A phenylalanine on a loop, with a proline beside it and acidic side chains nearby, is the landmark of this site on YdaF, a putative bacterial ribosomal N-acetyltransferase. Facing it is a 79-residue minibinder. Every structure and binding effect here is computed rather than measured.

The target: MITLRDFKQQDAPHIIKTLNDEQVTRFLSSKIPFPYTQADADWWINQGAKNGIIKAIIVNEQFAGCIGITPGEFEYSRSGEIGYWLNNHFWGQGIITHAITQICDEAFKNSNLNRIFGAVFAGNTGSIKALTKCGFEAEAILKQAIYKDGVFYDSHIFSKLK

The starting binder: MDEEDFNRSLARAKRNLKNLMSEEKIEIFIKIYVKKFPDEKDRKRFFSRVKKLAKEFFKSNPFDEGDKKLFLKEVKKQI

Backbone model:
């Protein structure tokens, strides 16, 4: 049973464990602290996760990961960027596609967003497949837009309109 | 061993050397890469490269001598 809920302080140890796993963070933003500490988790739970439509992914009452949509600013305010991560224990079980569908439906129903997009590192085939299954369309490729850990990546933009 | 993945890990470690300001961060850093490189040969190779990068970094940047010594001590245990 897959549900989305607000973050709780009890999630902190699970967030810390997950975000210190290089396999999980390989294709995530460099804004995520490394090493990831208790203080980082406290900030996320108490402040960071409240800046947008951001939820903990729960699988059979266990913390599995994070999914969120962050609205843009100014003239981009009706467009939101989706981001997500799962503890690798939960990979390959269709969990992320379920979570993407659920959060997009909630966002389009309960906010003024008109567009949701994901910016995906080239080579992140799992994320590309998940977005495609959820009705996102390939919109653009931003060539060599991402530089992380010594490597340039194209950024693949996928989008879904209300 | 996937050489591209090894090099990405090394670049990530290099990028974050400035953030290793506490015993907690050093401990987590060591645990991450000990877990990632379970094969002894790979692990020794990785931490030997990290030691070299850290020594160069510490020459060029202000850093608490206690943290510097602790970091190098913990890295050397893996070699």
């Amino acid at each position: 049973m897959i549900t989305l809920r607000d973050f709780k302080q009890q999630d902190a140890p699970h967030i810390i464990k997950t975000l210190n796993d290089e396999q999980v963070t390989r294709f995530l933003s460099s804004k995520i602290p490394f090493p990831y500490t208790q203080a980082d988790a406290d900030w996320w739970i108490n402040q960071g996760a409240k800046n947008g439509i951001i939820k903990a992914i729960i699988v059979n009452e266990q913390f599995a990961g994070c999914i969120g949509i962050t609205p843009g600013e100014f003239e981009y305010s009706r467009s939101g960027e989706i981001g997500y991560w799962l503890n690798n224990h939960f990979w390959g079980q269709g969990i992320i596609t379920h979570a993407i569908t659920q959060i997009c439906d909630e966002a389009f129903k309960n906010s003024n967003l008109n567009r949701i997009f994901g910016a995906v590192f080239a080579g992140n085939t799992g994320s590309i497949k998940a977005l495609t299954k959820c009705g996102f369309e390939a919109e653009a490729i931003l060539k060599q837009a991402i530089y992380k850990d010594g490597v340039f990546y194209d950024s693949h933009i996928f989008s879904k309109l209300k | 061993m996937d050489e591209e993945d090894f090099n990405r890990s090394l670049a990530r470690a290099k990028r974050n050397l400035k953030n290793l300001m506490s015993e907690e961060k050093i401990e987590i850093f060591i645990k991450i890469y000990v877990k990632k490189f379970p094969d002894e040969k790979d692990r020794k190779r990785f931490f030997s490269r990290v030691k070299k990068l850290a020594k160069e970094f510490f020459k060029s940047n202000p850093f608490d001598e206690g943290d510097k010594k602790l970091f190098l001590k913990e890295v050397k245990k893996q070699i």

At the start, the binder's first two helices gather around target Phe34 and Pro35, and form salt bridges with target Glu22 and Asp149. Each variant is made from the best design so far and compared with it.

Is the binder worse after changing serine 9 to histidine, arginine 12 to isoleucine, arginine 15 to histidine and isoleucine 28 to lysine? Yes, it is predicted to be worse, with no reliable docked structure. On the starting binder's first helix, Arg12 pairs with target Glu22 and Arg15 with target Asp149, so losing their charges probably contributes.

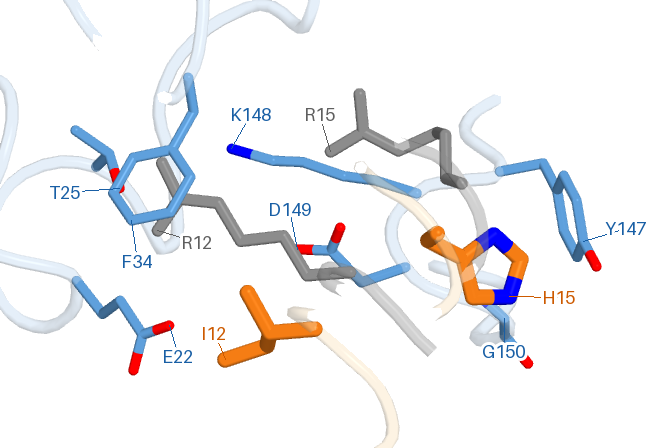
Arginine 12 to isoleucine and arginine 15 to histidine, with old side chains gray, new ones orange, and target residues, including Glu22 and Asp149, blue. These views use one predicted model apiece and draw its polar contacts as dashes; the description keeps to bonds found in a majority of the models.

Is binding impaired by arginine 12 to glutamate, arginine 15 to aspartate and asparagine 16 to histidine? Yes, severely, in the prediction. The binder's placement is uncertain, but two acids would now face target Glu22 and Asp149, likely turning attraction into repulsion.

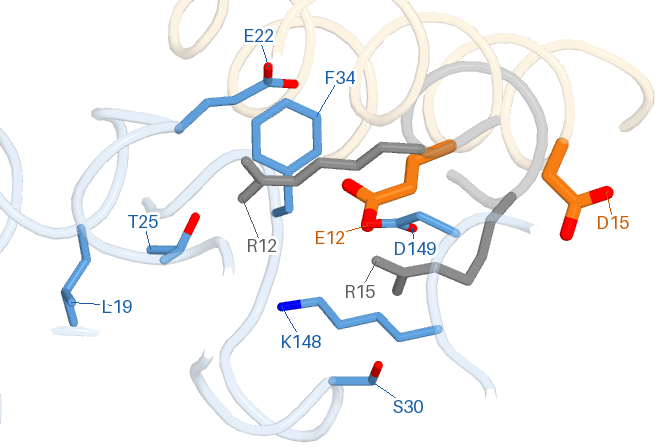
Arginine 12 to glutamate and arginine 15 to aspartate, overlaid on the earlier pose near target Glu22 and Asp149.

What do asparagine 16 to tryptophan and tyrosine 33 to glutamine do to affinity? They lower predicted affinity sharply, leaving no dependable pose. Both original residues touch target Phe34, and the tyrosine hydrogen-bonds to target Glu22. Crowding by tryptophan or loss of the tyrosine ring could be responsible.

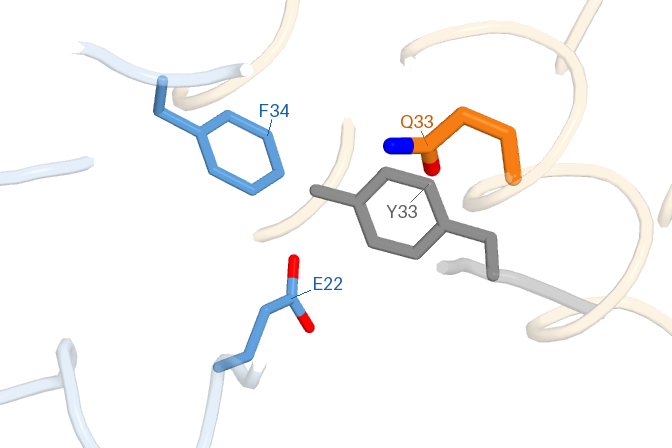
Tyrosine 33 to glutamine, beside target Glu22 and Phe34.

Is combining arginine 12 to isoleucine, arginine 15 to histidine and tyrosine 33 to arginine favourable for binding? It is computed to be very unfavourable, with no settled pose. Both bridging arginines go again, and a new one on the second helix apparently cannot substitute.

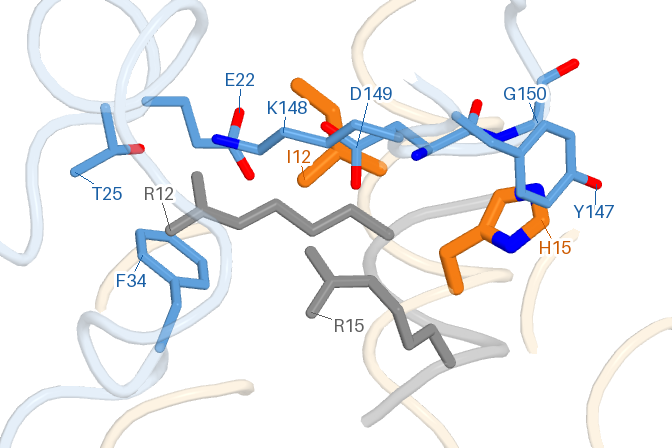
Arginine 12 to isoleucine and arginine 15 to histidine, near target Glu22, Phe34 and Asp149.

Do arginine 12 to leucine and isoleucine 32 to tyrosine make a stronger binder? No, the prediction is a much weaker one, without a reliable pose. Binder Arg12 lies against target Phe34 while pairing with target Glu22, and leucine could offer only the packing. The larger tyrosine may also fit poorly where isoleucine meets target Asn20 and Phe34.

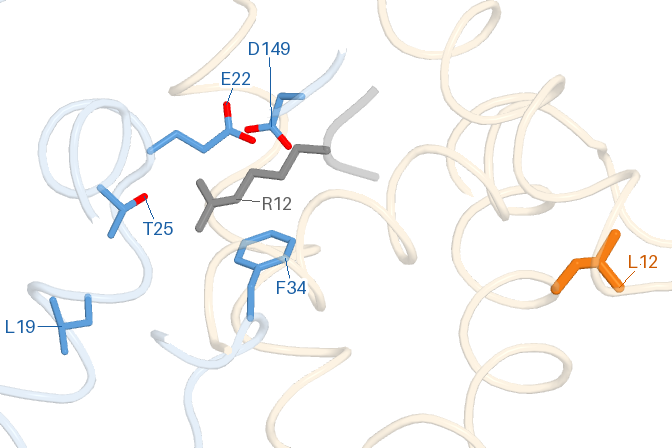
Arginine 12 to leucine, overlaid on the earlier pose near target Glu22, Thr25 and Phe34.

Are phenylalanine 29 to tyrosine and lysine 36 to valine likely to hurt the interaction? No, it is expected to stay about the same. The binder's ring at 29 trades contact with target Phe34 for Pro35. Binder Val36 touches target Glu22 without the old salt bridge, and binder Tyr33 loses its hydrogen bond there. These losses seem tolerable in this combination, but the starting design stays.

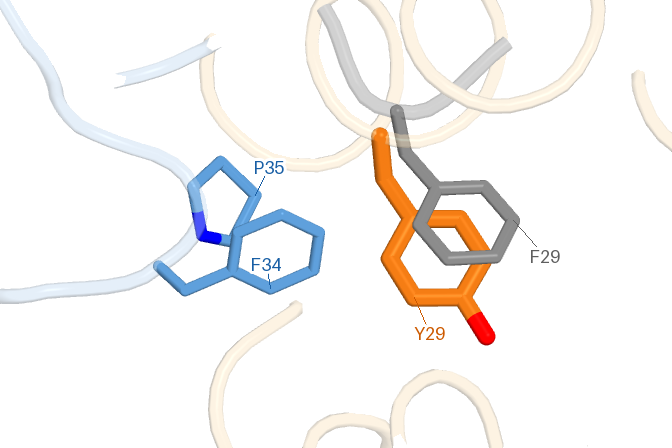
Phenylalanine 29 to tyrosine, beside target Phe34 and Pro35.

Is a variant with serine 9 to valine, arginine 12 to tyrosine and lysine 25 to leucine worse at binding? Yes, far worse by prediction, and its position is unresolved. Binder Ser9's hydrogen bond and Arg12's salt bridge to target Glu22 become impossible, a plausible cause. The lysine's contact with target Thr37 may matter too.

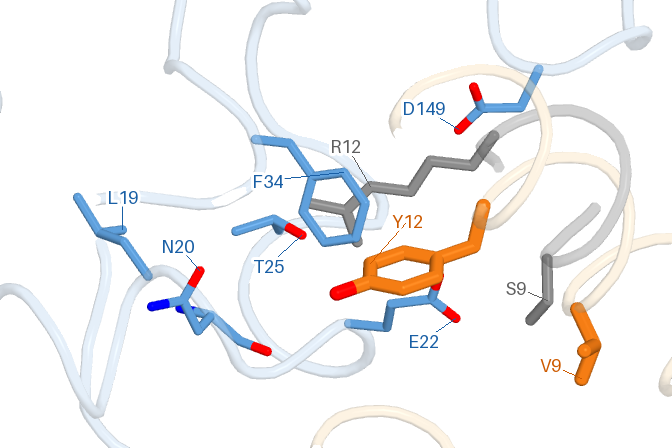
Arginine 12 to tyrosine and serine 9 to valine, overlaid on the earlier pose near target Glu22 and Phe34.

Is binding impaired by glutamate 4 to lysine, isoleucine 32 to histidine and tyrosine 33 to phenylalanine? Not at all; predicted binding is enhanced, and this becomes the best design so far. Binder His32 keeps contact with target Phe34 but leaves Asn20. Binder Phe33, lacking a hydroxyl, gives up target Glu22 and only grazes Phe34, while position 4 has no lasting contact.

Meanwhile, binder Lys25 gains a salt bridge to target Asp40 and a hydrogen bond to the target's Pro35 backbone. These may outweigh the losses, which include binder Arg12's hydrogen bond to target Thr25 and binder Phe29's contact with target Phe34. No single change can take the credit.

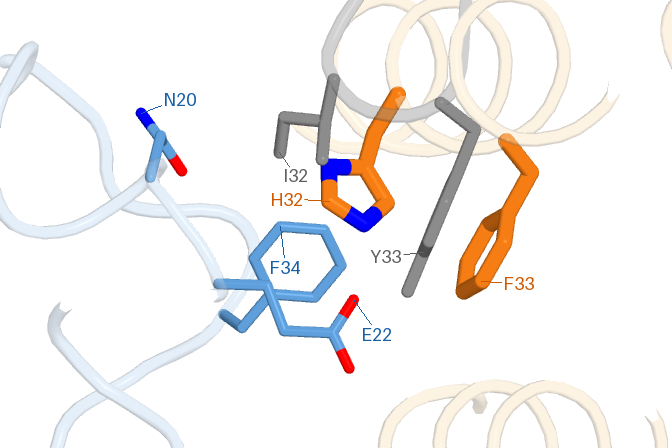
Isoleucine 32 to histidine and tyrosine 33 to phenylalanine, near target Asn20, Glu22 and Phe34.

What happens to affinity with alanine 11 to serine, glutamate 24 to aspartate, isoleucine 28 to alanine and glutamate 40 to lysine? Computed affinity falls steeply, and no trustworthy pose emerges. The first three originally touch target Asp149, Thr37 and Pro35 respectively; the fourth has no steady partner. Shortening side chains 24 and 28 may leave the target loop unsupported.

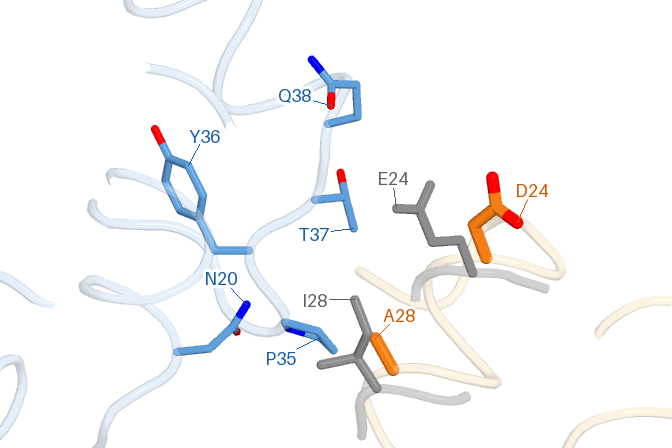
Isoleucine 28 to alanine and glutamate 24 to aspartate, near target Pro35 and Thr37.

Are arginine 15 to lysine, lysine 25 to tyrosine and lysine 36 to arginine favourable together? They are predicted to be strongly unfavourable, with docking uncertain. Tyrosine cannot reproduce the salt bridge to target Asp40. The other swaps keep their charge but alter their reach, which could disturb pairing with target Asp149 and Glu22.

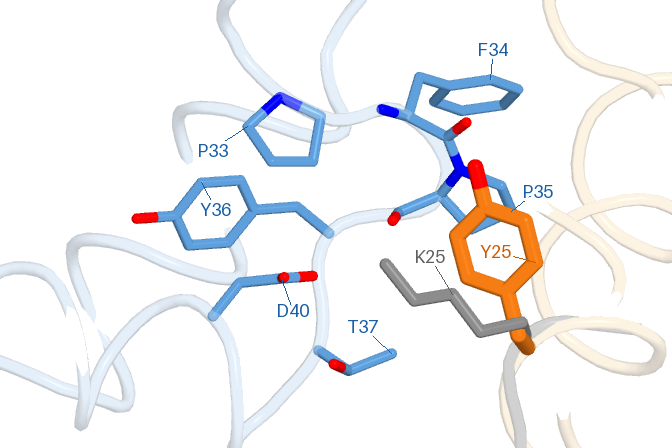
Lysine 25 to tyrosine, overlaid on the earlier pose near target Pro35, Thr37 and Asp40.

Is the binder stronger with asparagine 16 to serine, glutamate 24 to leucine and histidine 32 to tyrosine? No, it is modelled as much weaker. Binder Ser16 and Tyr32 still touch target Phe34, and hydrogen bonds appear from binder Tyr32 and Arg12 to target Glu22 and Thr25. However, position 24 lets go of target Thr37, and binder Phe29 of target Pro35. This mixed picture does not readily explain so large a drop.

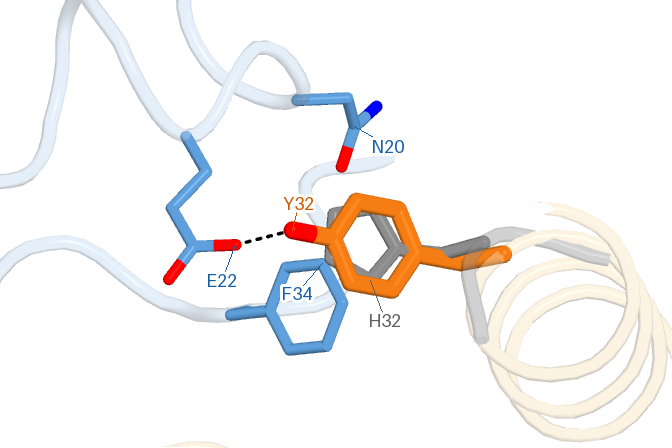
Histidine 32 to tyrosine, beside target Asn20, Glu22 and Phe34.

Would asparagine 16 to tyrosine, lysine 25 to tryptophan and histidine 32 to methionine hurt the interaction? Yes, the expected damage is large, and the pose is unreliable. Tryptophan has no charge for target Asp40, and the other changes may upset the fit around target Phe34.

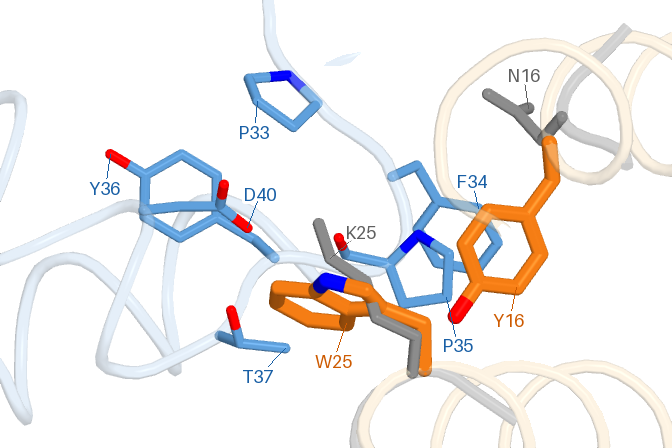
Lysine 25 to tryptophan and asparagine 16 to tyrosine, overlaid on the earlier pose near target Phe34, Pro35 and Asp40.

Is binding worse with arginine 15 to tyrosine, glutamate 24 to serine, lysine 25 to leucine and histidine 32 to tyrosine? Yes, predicted binding is far worse, with no clear placement. Removing positive partners for both target Asp149 and Asp40 is a likely reason.

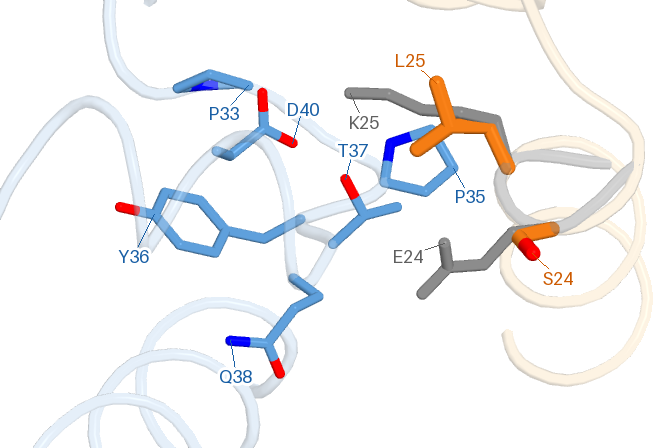
Lysine 25 to leucine and glutamate 24 to serine, overlaid on the earlier pose near target Thr37 and Asp40.

Do leucine 53 to aspartate and aspartate 67 to leucine impair binding? No, they enhance modelled binding, and both are carried forward. These positions, on the binder's third and fourth helices, make no steady target contact before or after, so contacts do not explain the gain.

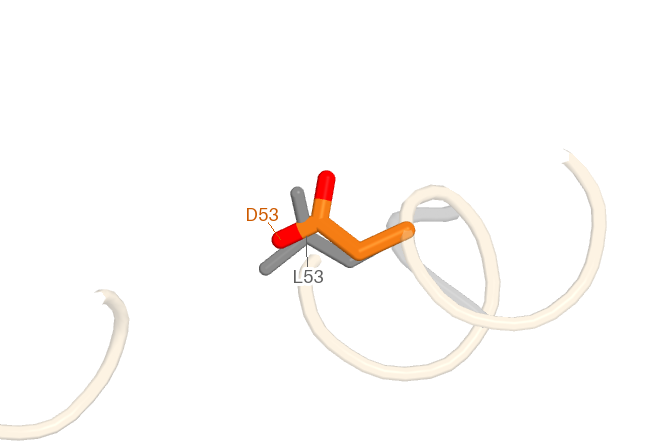
Leucine 53 to aspartate, with no target residue close enough to draw.

What do aspartate 5 to glutamate, methionine 21 to glutamate, serine 60 to lysine and glutamate 74 to leucine do to affinity? They raise predicted affinity, and all are kept. None of the old residues steadily touches the target. Of the new ones, only binder Glu5 comes close, near the like-charged target Glu22. Binder Arg8, however, gains a salt bridge to target Asp149, which may account for the improvement.

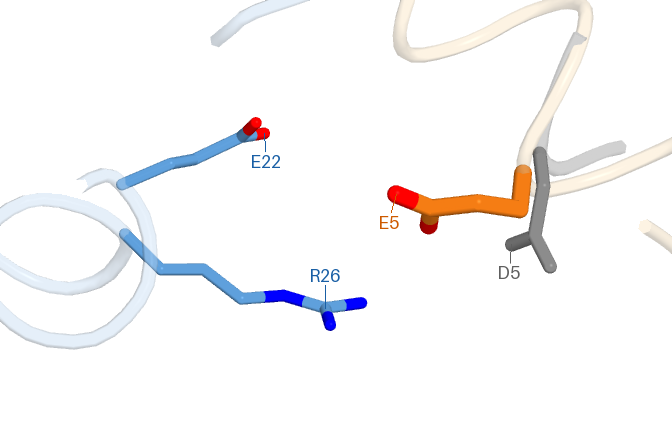
Aspartate 5 to glutamate, near target Glu22 and Arg26.

Is it favourable to combine arginine 8 to tyrosine, alanine 11 to lysine, lysine 25 to histidine and isoleucine 28 to glutamine? No, the computed effect is highly unfavourable, and no convincing pose remains. Binder Arg8's bridges to target Glu22 and Asp149 cannot survive, and the changes at 25 and 28 probably loosen the hold on target Asp40 and Pro35.

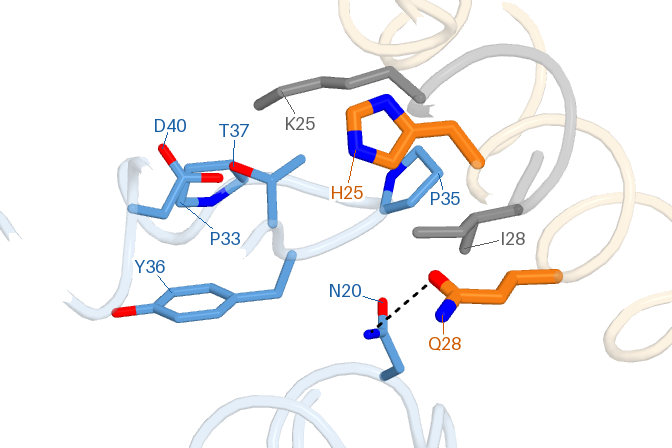
Lysine 25 to histidine and isoleucine 28 to glutamine, near target Pro35, Thr37 and Asp40.

The best design overall carries Lys4, Glu5, Glu21, His32, Phe33, Asp53, Lys60, Leu67 and Leu74. It is predicted to bind far better than the start, with a confidently modelled interface.

Its sequence: MDEKEFNRSLARAKRNLKNLESEEKIEIFIKHFVKKFPDEKDRKRFFSRVKKDAKEFFKKNPFDEGLKKLFLKLVKKQI

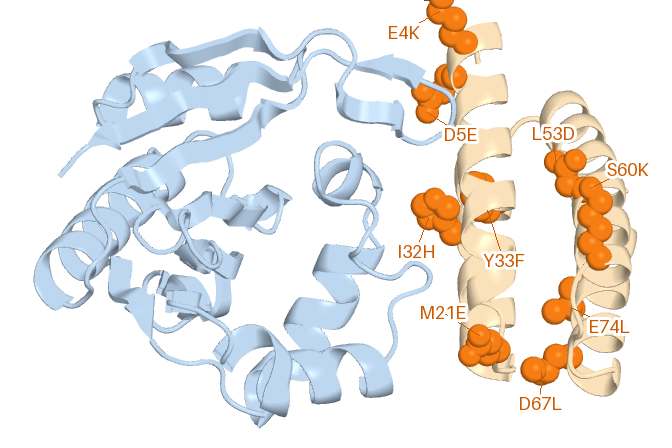
The final complex, with the target pale blue, the binder pale orange and side chains that differ from the start as orange spheres.

The predictions favour positive side chains reaching the target's acids: binder Arg8, Arg12 and Arg15 for target Glu22 and Asp149, and binder Lys25 for target Asp40 and the Pro35 backbone. Binder Lys36 also pairs with target Glu22 but looks more replaceable.

Along the target loop, they favour a close fit: moderately sized binder Asn16 and His32 against target Phe34, binder Asn19 hydrogen-bonding to its backbone, hydrophobic binder Leu20, Ile28 and Phe29 around target Pro35, and binder Glu24 against target Thr37.

Since changes always come in groups, the warnings are inferences. Still, the predictions argue against neutralizing or reversing the binder's interface arginines, replacing its Lys25, putting large aromatics at 16 or tyrosine at 32, and making position 28 small or polar.